# Designing a nanobody against a streptococcal antirestriction protein

The target, an antirestriction protein from Streptococcus: MEIIATIRDLRIGQDRTVVFPVTKAKVRRLFGLAEDEELHCEIVDSNLKLIKSQDDIGLISTFAELVGAVDEDLVIAVHEVTGYTIRDFVGYGFDFDECSLLPEVTTKRDLGEYWVDAIG

The starting nanobody, numbered sequentially: EVQLQASGGGLVQAGGSLRLSCAASGRTSNLKVMAWFRQAPGKEREFVTAISLKFGDPSYTDSVKGRFTISRDNAKNTVYLEMNSLKPEDTAVYYCATNDPPRGRGIESVGAYDYWGQGTQVTVSS

All structures and binding effects here are computed, not measured.

## CDR2 and CDR3

Problem: The nanobody's Phe55 lies against the target's Thr62, Leu66, Val90 and Gly93, and Asp57 hydrogen-bonds to Thr62. Pro58 and Gly104 make backbone hydrogen bonds to target Arg87 and Tyr84, respectively. What does Phe55→Asn + Asp57→Glu + Pro58→Tyr + Gly104→His do?

Solution: Predicted affinity is far lower, and no reliable binding pose emerges. The cause cannot be pinned on any one mutation.

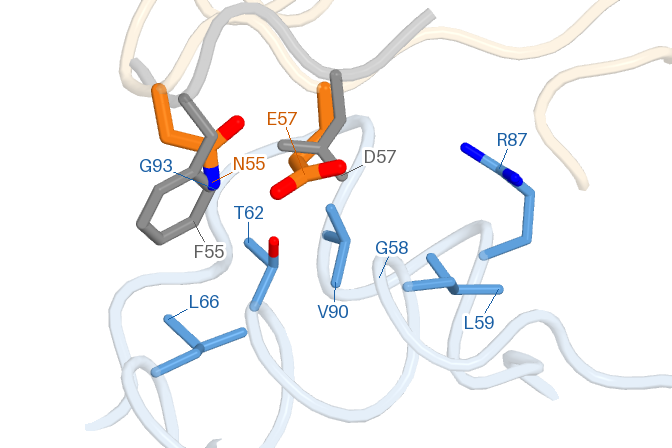
Asp57→Glu + Phe55→Asn overlaid on the earlier pose near target Thr62 and Val90, with old side chains gray, new ones orange and target residues blue. Dashes in these pictures mark polar contacts in a single prediction; a bond that most other predictions lack is treated as absent in the text.

Problem: Gly104, in CDR3, holds the target's Tyr84 through its backbone. How does Gly104→Phe fare?

Solution: Computed binding goes down sharply, leaving no trustworthy pose. The ring may be hard to accommodate in this design.

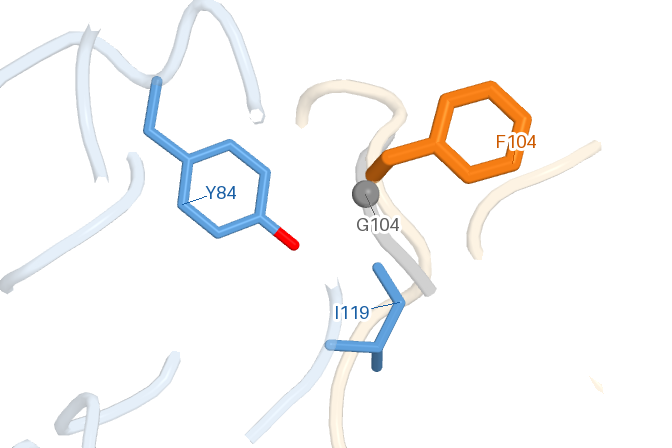
Gly104→Phe overlaid on the earlier pose beside target Tyr84 and Ile119.

Problem: Ser59, in CDR2, rests on the target's Arg87. What follows from Ser59→Gly?

Solution: Predicted affinity hardly moves, so the starting design remains the incumbent. Gly59 only grazes Arg87 and Pro58 loses its bond there, but the nanobody's Glu108 gains a salt bridge to that arginine, perhaps compensating.

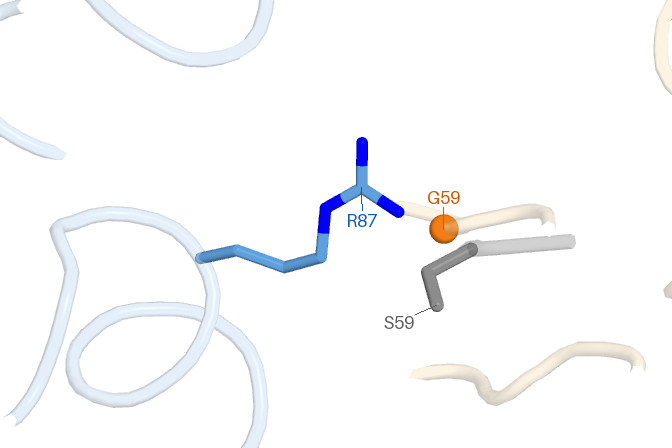
Ser59→Gly beside target Arg87.

Problem: Phe55 covers the target's Thr62, Leu66, Val90 and Gly93. What about Phe55→Val?

Solution: Computed binding is about level, and the incumbent stays. Valine just brushes Thr62 and Val90, while nanobody Ser52 and Lys54 gain hydrogen bonds to the backbone of target Gly91 and Gly93. These may offset the lost packing.

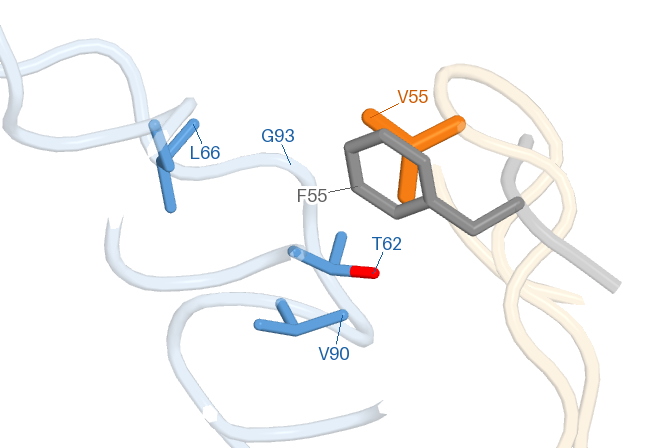
Phe55→Val among target Thr62, Leu66, Val90 and Gly93.

Problem: Ile107, in CDR3, leans on the target's Arg87 and Tyr92, and its backbone bonds to Asp88. What comes of Ile107→Glu?

Solution: The mutation is computed to be strongly unfavorable, with no dependable pose. It probably replaces useful hydrophobic packing with a negative charge too near Asp88.

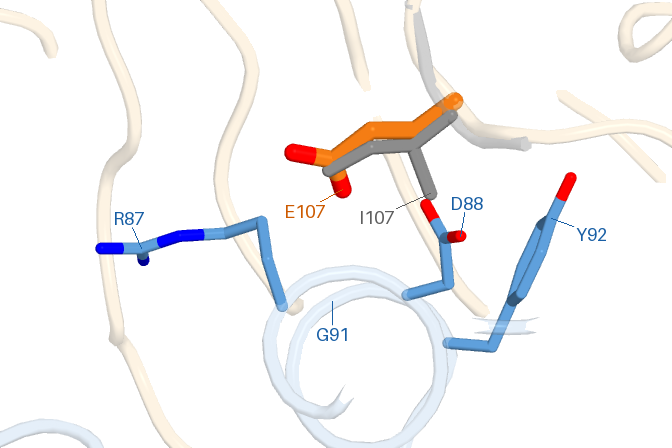
Ile107→Glu overlaid on the earlier pose near target Arg87, Asp88 and Tyr92.

Problem: Asp57, in CDR2, hydrogen-bonds to the target's Thr62 and touches Val90. How does Asp57→Phe compare?

Solution: Predicted affinity is higher, and this mutant becomes the incumbent. The ring gives up the hydrogen bond and settles on target Gly58, Leu59 and Val90, a nonpolar helical patch that likely suits it better than a carboxylate. Glu108 also gains its salt bridge to Arg87, while Pro58 loses its bond.

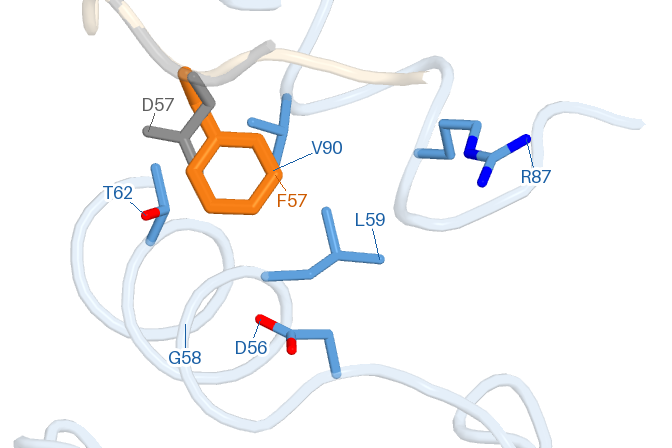
Asp57→Phe against target Gly58, Leu59, Thr62 and Val90.

## The loops around the target's Tyr84 and Tyr92

Problem: With Phe57 installed, Gly104 still bonds to the target's Tyr84. What does Gly104→Phe do here?

Solution: It is predicted to impair binding and is dropped. The ring reaches target Thr82, but the backbone bond to Tyr84 disappears, apparently a poor exchange in this setting.

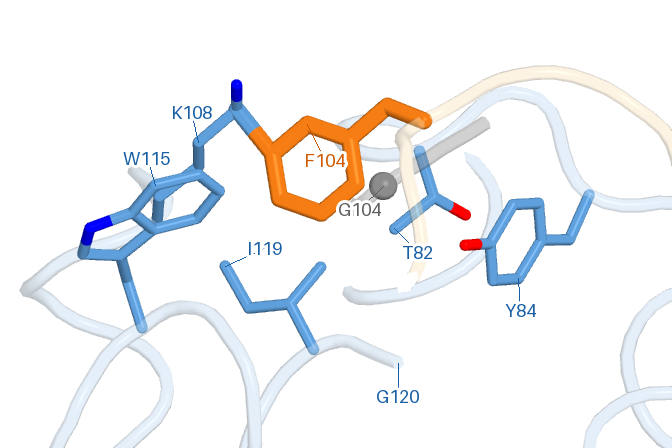
Gly104→Phe near target Thr82, Tyr84 and Ile119.

Problem: Pro101, in CDR3, has no lasting contact with the target. Does Pro101→Ser matter?

Solution: The modelled interface is about as good as before, so the incumbent stands. Serine meets target Gly120, and neighboring Pro102 picks up target Tyr84 and Phe94. Why these additions bring no gain is unclear.

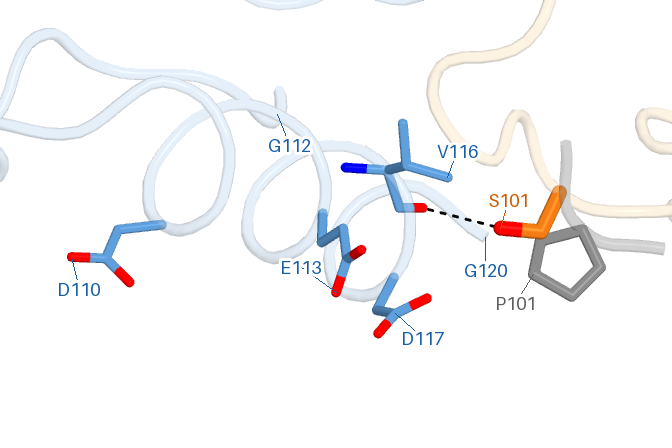
Pro101→Ser near target Asp117 and Gly120.

Problem: Lys32, in CDR1, and Pro102 both touch the target's Tyr92, while Phe55 and Phe57 flank its Val90. What is the effect of Lys32→Asn + Phe55→Trp + Phe57→Gln + Pro102→Met?

Solution: The modelled interface deteriorates badly, and no convincing pose remains. Losing the Phe57 ring is a plausible contributor, though this mutant does not isolate it.

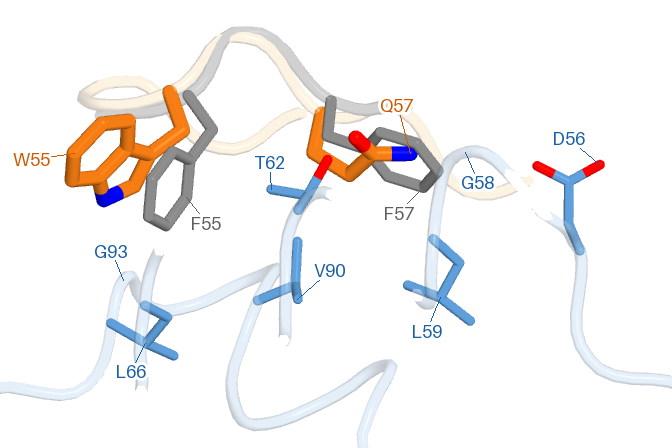
Phe55→Trp + Phe57→Gln overlaid on the earlier pose near target Leu59, Thr62 and Val90.

Problem: Lys32 and the Arg105 backbone engage the target's Tyr92, Ser52 bonds to its Val90 backbone, and Ser59 touches its Arg87. How does Lys32→Arg + Ser52→Tyr + Ser59→Tyr + Arg105→Tyr fare?

Solution: Computed binding goes down steeply, without a credible pose. Tyrosines in place of small serines may crowd the interface, but the individual effects are unknown.

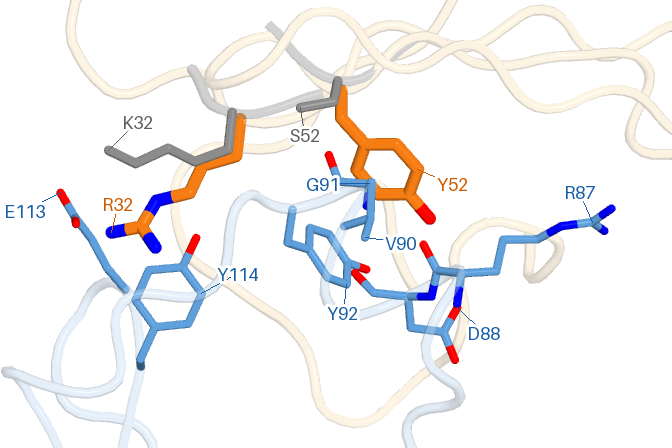
Ser52→Tyr + Lys32→Arg overlaid on the earlier pose near target Val90, Gly91 and Tyr92.

Problem: Phe55, now alongside Phe57, still spans the target's Thr62, Leu66, Val90 and Gly93. What happens with Phe55→Leu?

Solution: This is predicted to improve binding, and it joins Phe57 in the new incumbent. Leucine keeps only Val90 and Gly93, so extra contact is not the explanation. A medium-sized hydrophobic side chain may simply fit more comfortably.

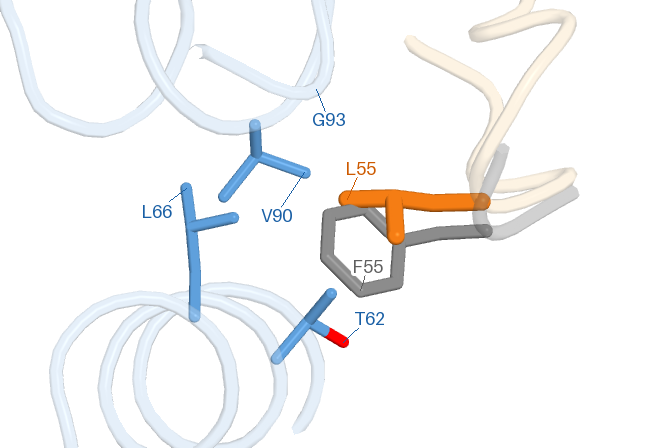
Phe55→Leu among target Thr62, Leu66, Val90 and Gly93.

Problem: Ser59 touches the target's Arg87, Pro101 has no steady partner, Pro102 touches Tyr92, and Ile107 lies across Arg87, Gly91 and Tyr92. What does Ser59→Asp + Pro101→Leu + Pro102→Asp + Ile107→Leu do?

Solution: Predicted affinity is essentially unchanged, and none is kept. Asp59 forms a salt bridge with target Arg87, Leu101 reaches Gly120, Asp102 hydrogen-bonds to Tyr84, and Leu107 preserves the backbone bond to Asp88. The cost of stripping water from the new charges might cancel the gains.

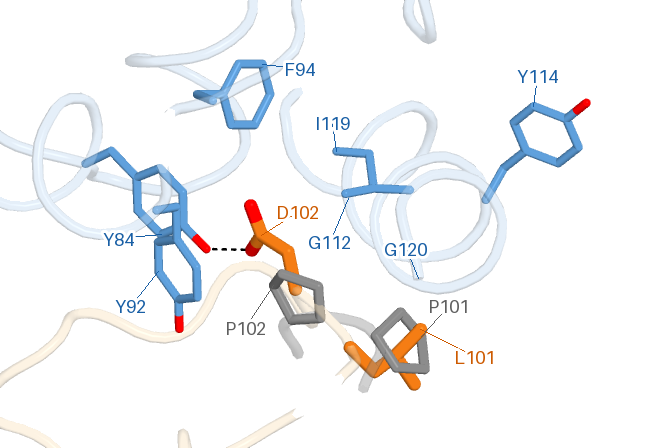
Pro102→Asp + Pro101→Leu near target Tyr84, Tyr92, Phe94 and Gly120.

## The target's Arg87 to Tyr92 helix

Problem: Ser52, in CDR2, hydrogen-bonds to the target's Val90 backbone and sits against Gly91. What results from Ser52→Glu?

Solution: Predicted affinity is much lower, and the model finds no reliable pose. Glutamate is probably too long for this spot, and it cannot donate a hydrogen bond to a backbone carbonyl as serine can.

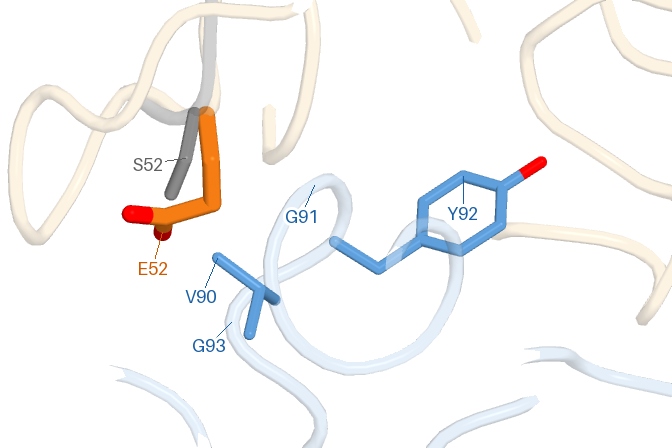
Ser52→Glu overlaid on the earlier pose beside target Val90 and Gly91.

Problem: Ile107 contacts the target's Arg87, Gly91 and Tyr92, with a backbone bond to Asp88. How does Ile107→Pro compare?

Solution: The swap is computed to be highly unfavorable, and the pose becomes uncertain. Proline lacks the backbone NH that likely bonds to Asp88, and it may also distort the loop.

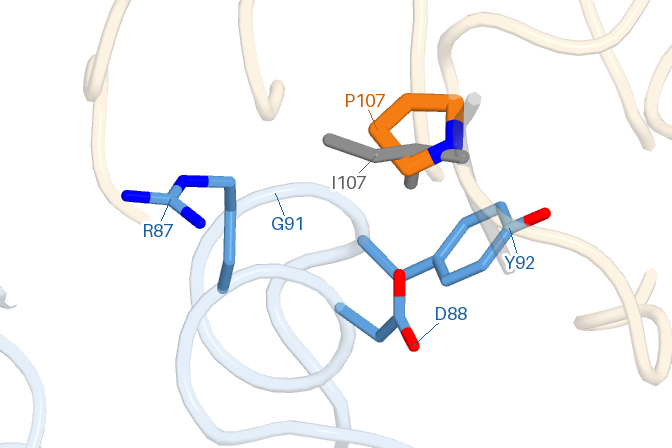
Ile107→Pro near target Arg87, Asp88, Gly91 and Tyr92.

## CDR3 and its neighbors

Problem: The incumbent carries Leu55 and Phe57, and Gly104 retains its bond to the target's Tyr84. What does Gly104→Phe do in this background?

Solution: Computed binding holds roughly steady, and the incumbent is retained. The ring now meets target Val81 as well as Thr82, perhaps enough to repay the lost bond. Its effect evidently depends on the rest of the nanobody.

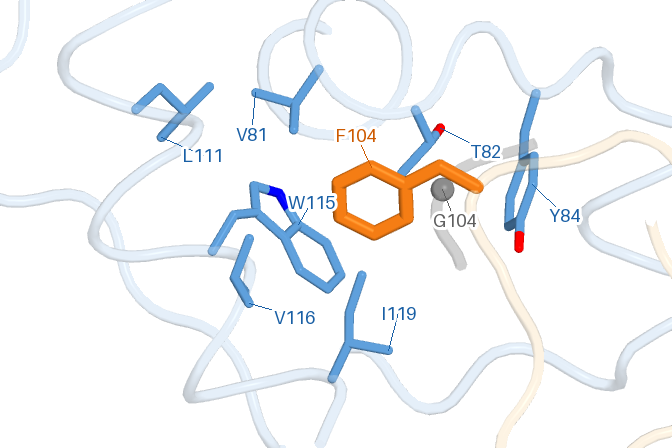
Gly104→Phe near target Val81, Thr82 and Tyr84.

Problem: Pro102 touches the target's Tyr92, Gly104 bonds to Tyr84, Gly106 skims Tyr84, Asp88 and Tyr92, and Glu108 pairs with Arg87. What follows from Pro102→Ala + Gly104→Ala + Gly106→Arg + Glu108→Lys?

Solution: The set is predicted to impair binding severely, and no well-defined pose survives. Lys108 could repel Arg87, and replacing the glycines could strain the loop, but neither is tested alone.

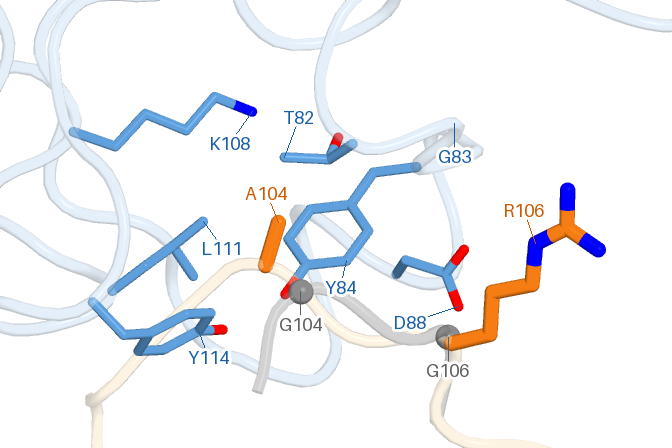
Gly104→Ala + Gly106→Arg overlaid on the earlier pose near target Tyr84 and Asp88.

Problem: Lys32 rests on the target's Tyr92, Asn99 grazes it, Pro101 lacks a stable contact, and Gly104 bonds to Tyr84. What comes of Lys32→Asn + Asn99→Val + Pro101→Arg + Gly104→Phe?

Solution: The modelled interface improves, making this mutant the incumbent. Asn32 hydrogen-bonds to the backbone of target Tyr92, which Val99 only brushes. Arg101 bonds to the backbone of target Asp117 and touches Gly120, while Phe104 nestles against Val81, Thr82 and Ile119. The wider grip may explain the gain, though no single mutation can claim it.

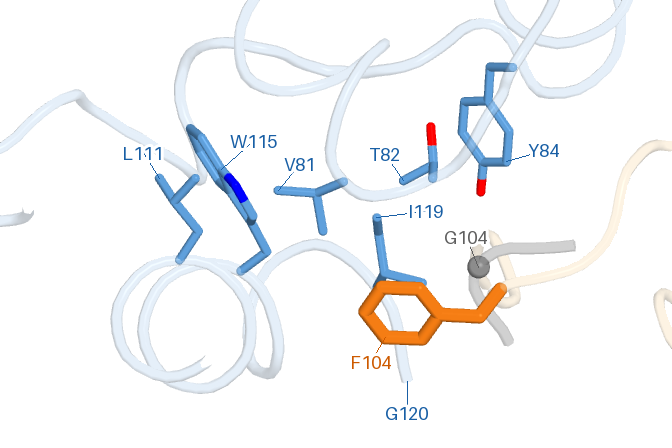
Gly104→Phe against target Val81, Thr82 and Ile119.

## What the target wants

The best design carries Lys32→Asn + Phe55→Leu + Asp57→Phe + Asn99→Val + Pro101→Arg + Gly104→Phe. Its predicted affinity is far higher than the starting nanobody's, and its interface is modelled with confidence.

Its sequence: EVQLQASGGGLVQAGGSLRLSCAASGRTSNLNVMAWFRQAPGKEREFVTAISLKLGFPSYTDSVKGRFTISRDNAKNTVYLEMNSLKPEDTAVYYCATVDRPRFRGIESVGAYDYWGQGTQVTVSS

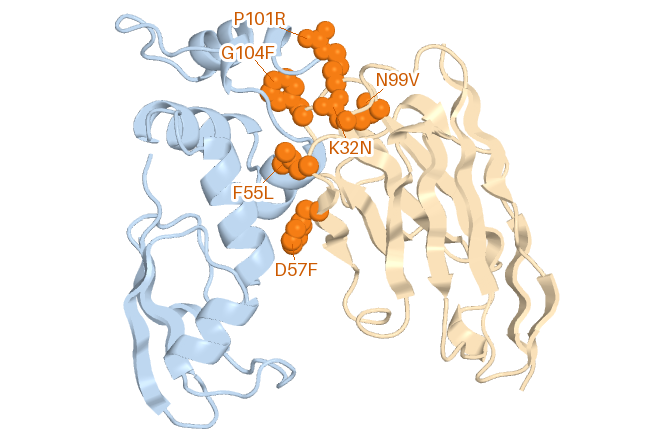
The whole final complex, with the target pale blue, the nanobody pale orange and side chains that differ from the start as orange spheres.

The predictions favor a binder centered on the target's Arg87 to Tyr92 helix. In CDR2, they favor an aromatic ring at 57 against target Gly58, Leu59 and Val90, leucine at 55, and a small hydrogen-bond donor at 52. In CDR3, position 107 appears to need a hydrophobic side chain with a free backbone NH, and Glu108 complements target Arg87.

Asn32, Val99, Arg101 and Phe104 are favored as a group, engaging the target's Tyr92 and extending toward its Val81 and Ile119. Phe104 alone never improves computed binding.

The predictions argue against glutamate at 52 or 107 and proline at 107. They also caution against chasing contacts for their own sake: additions at 59, 101 and 102 can leave predicted affinity where it was.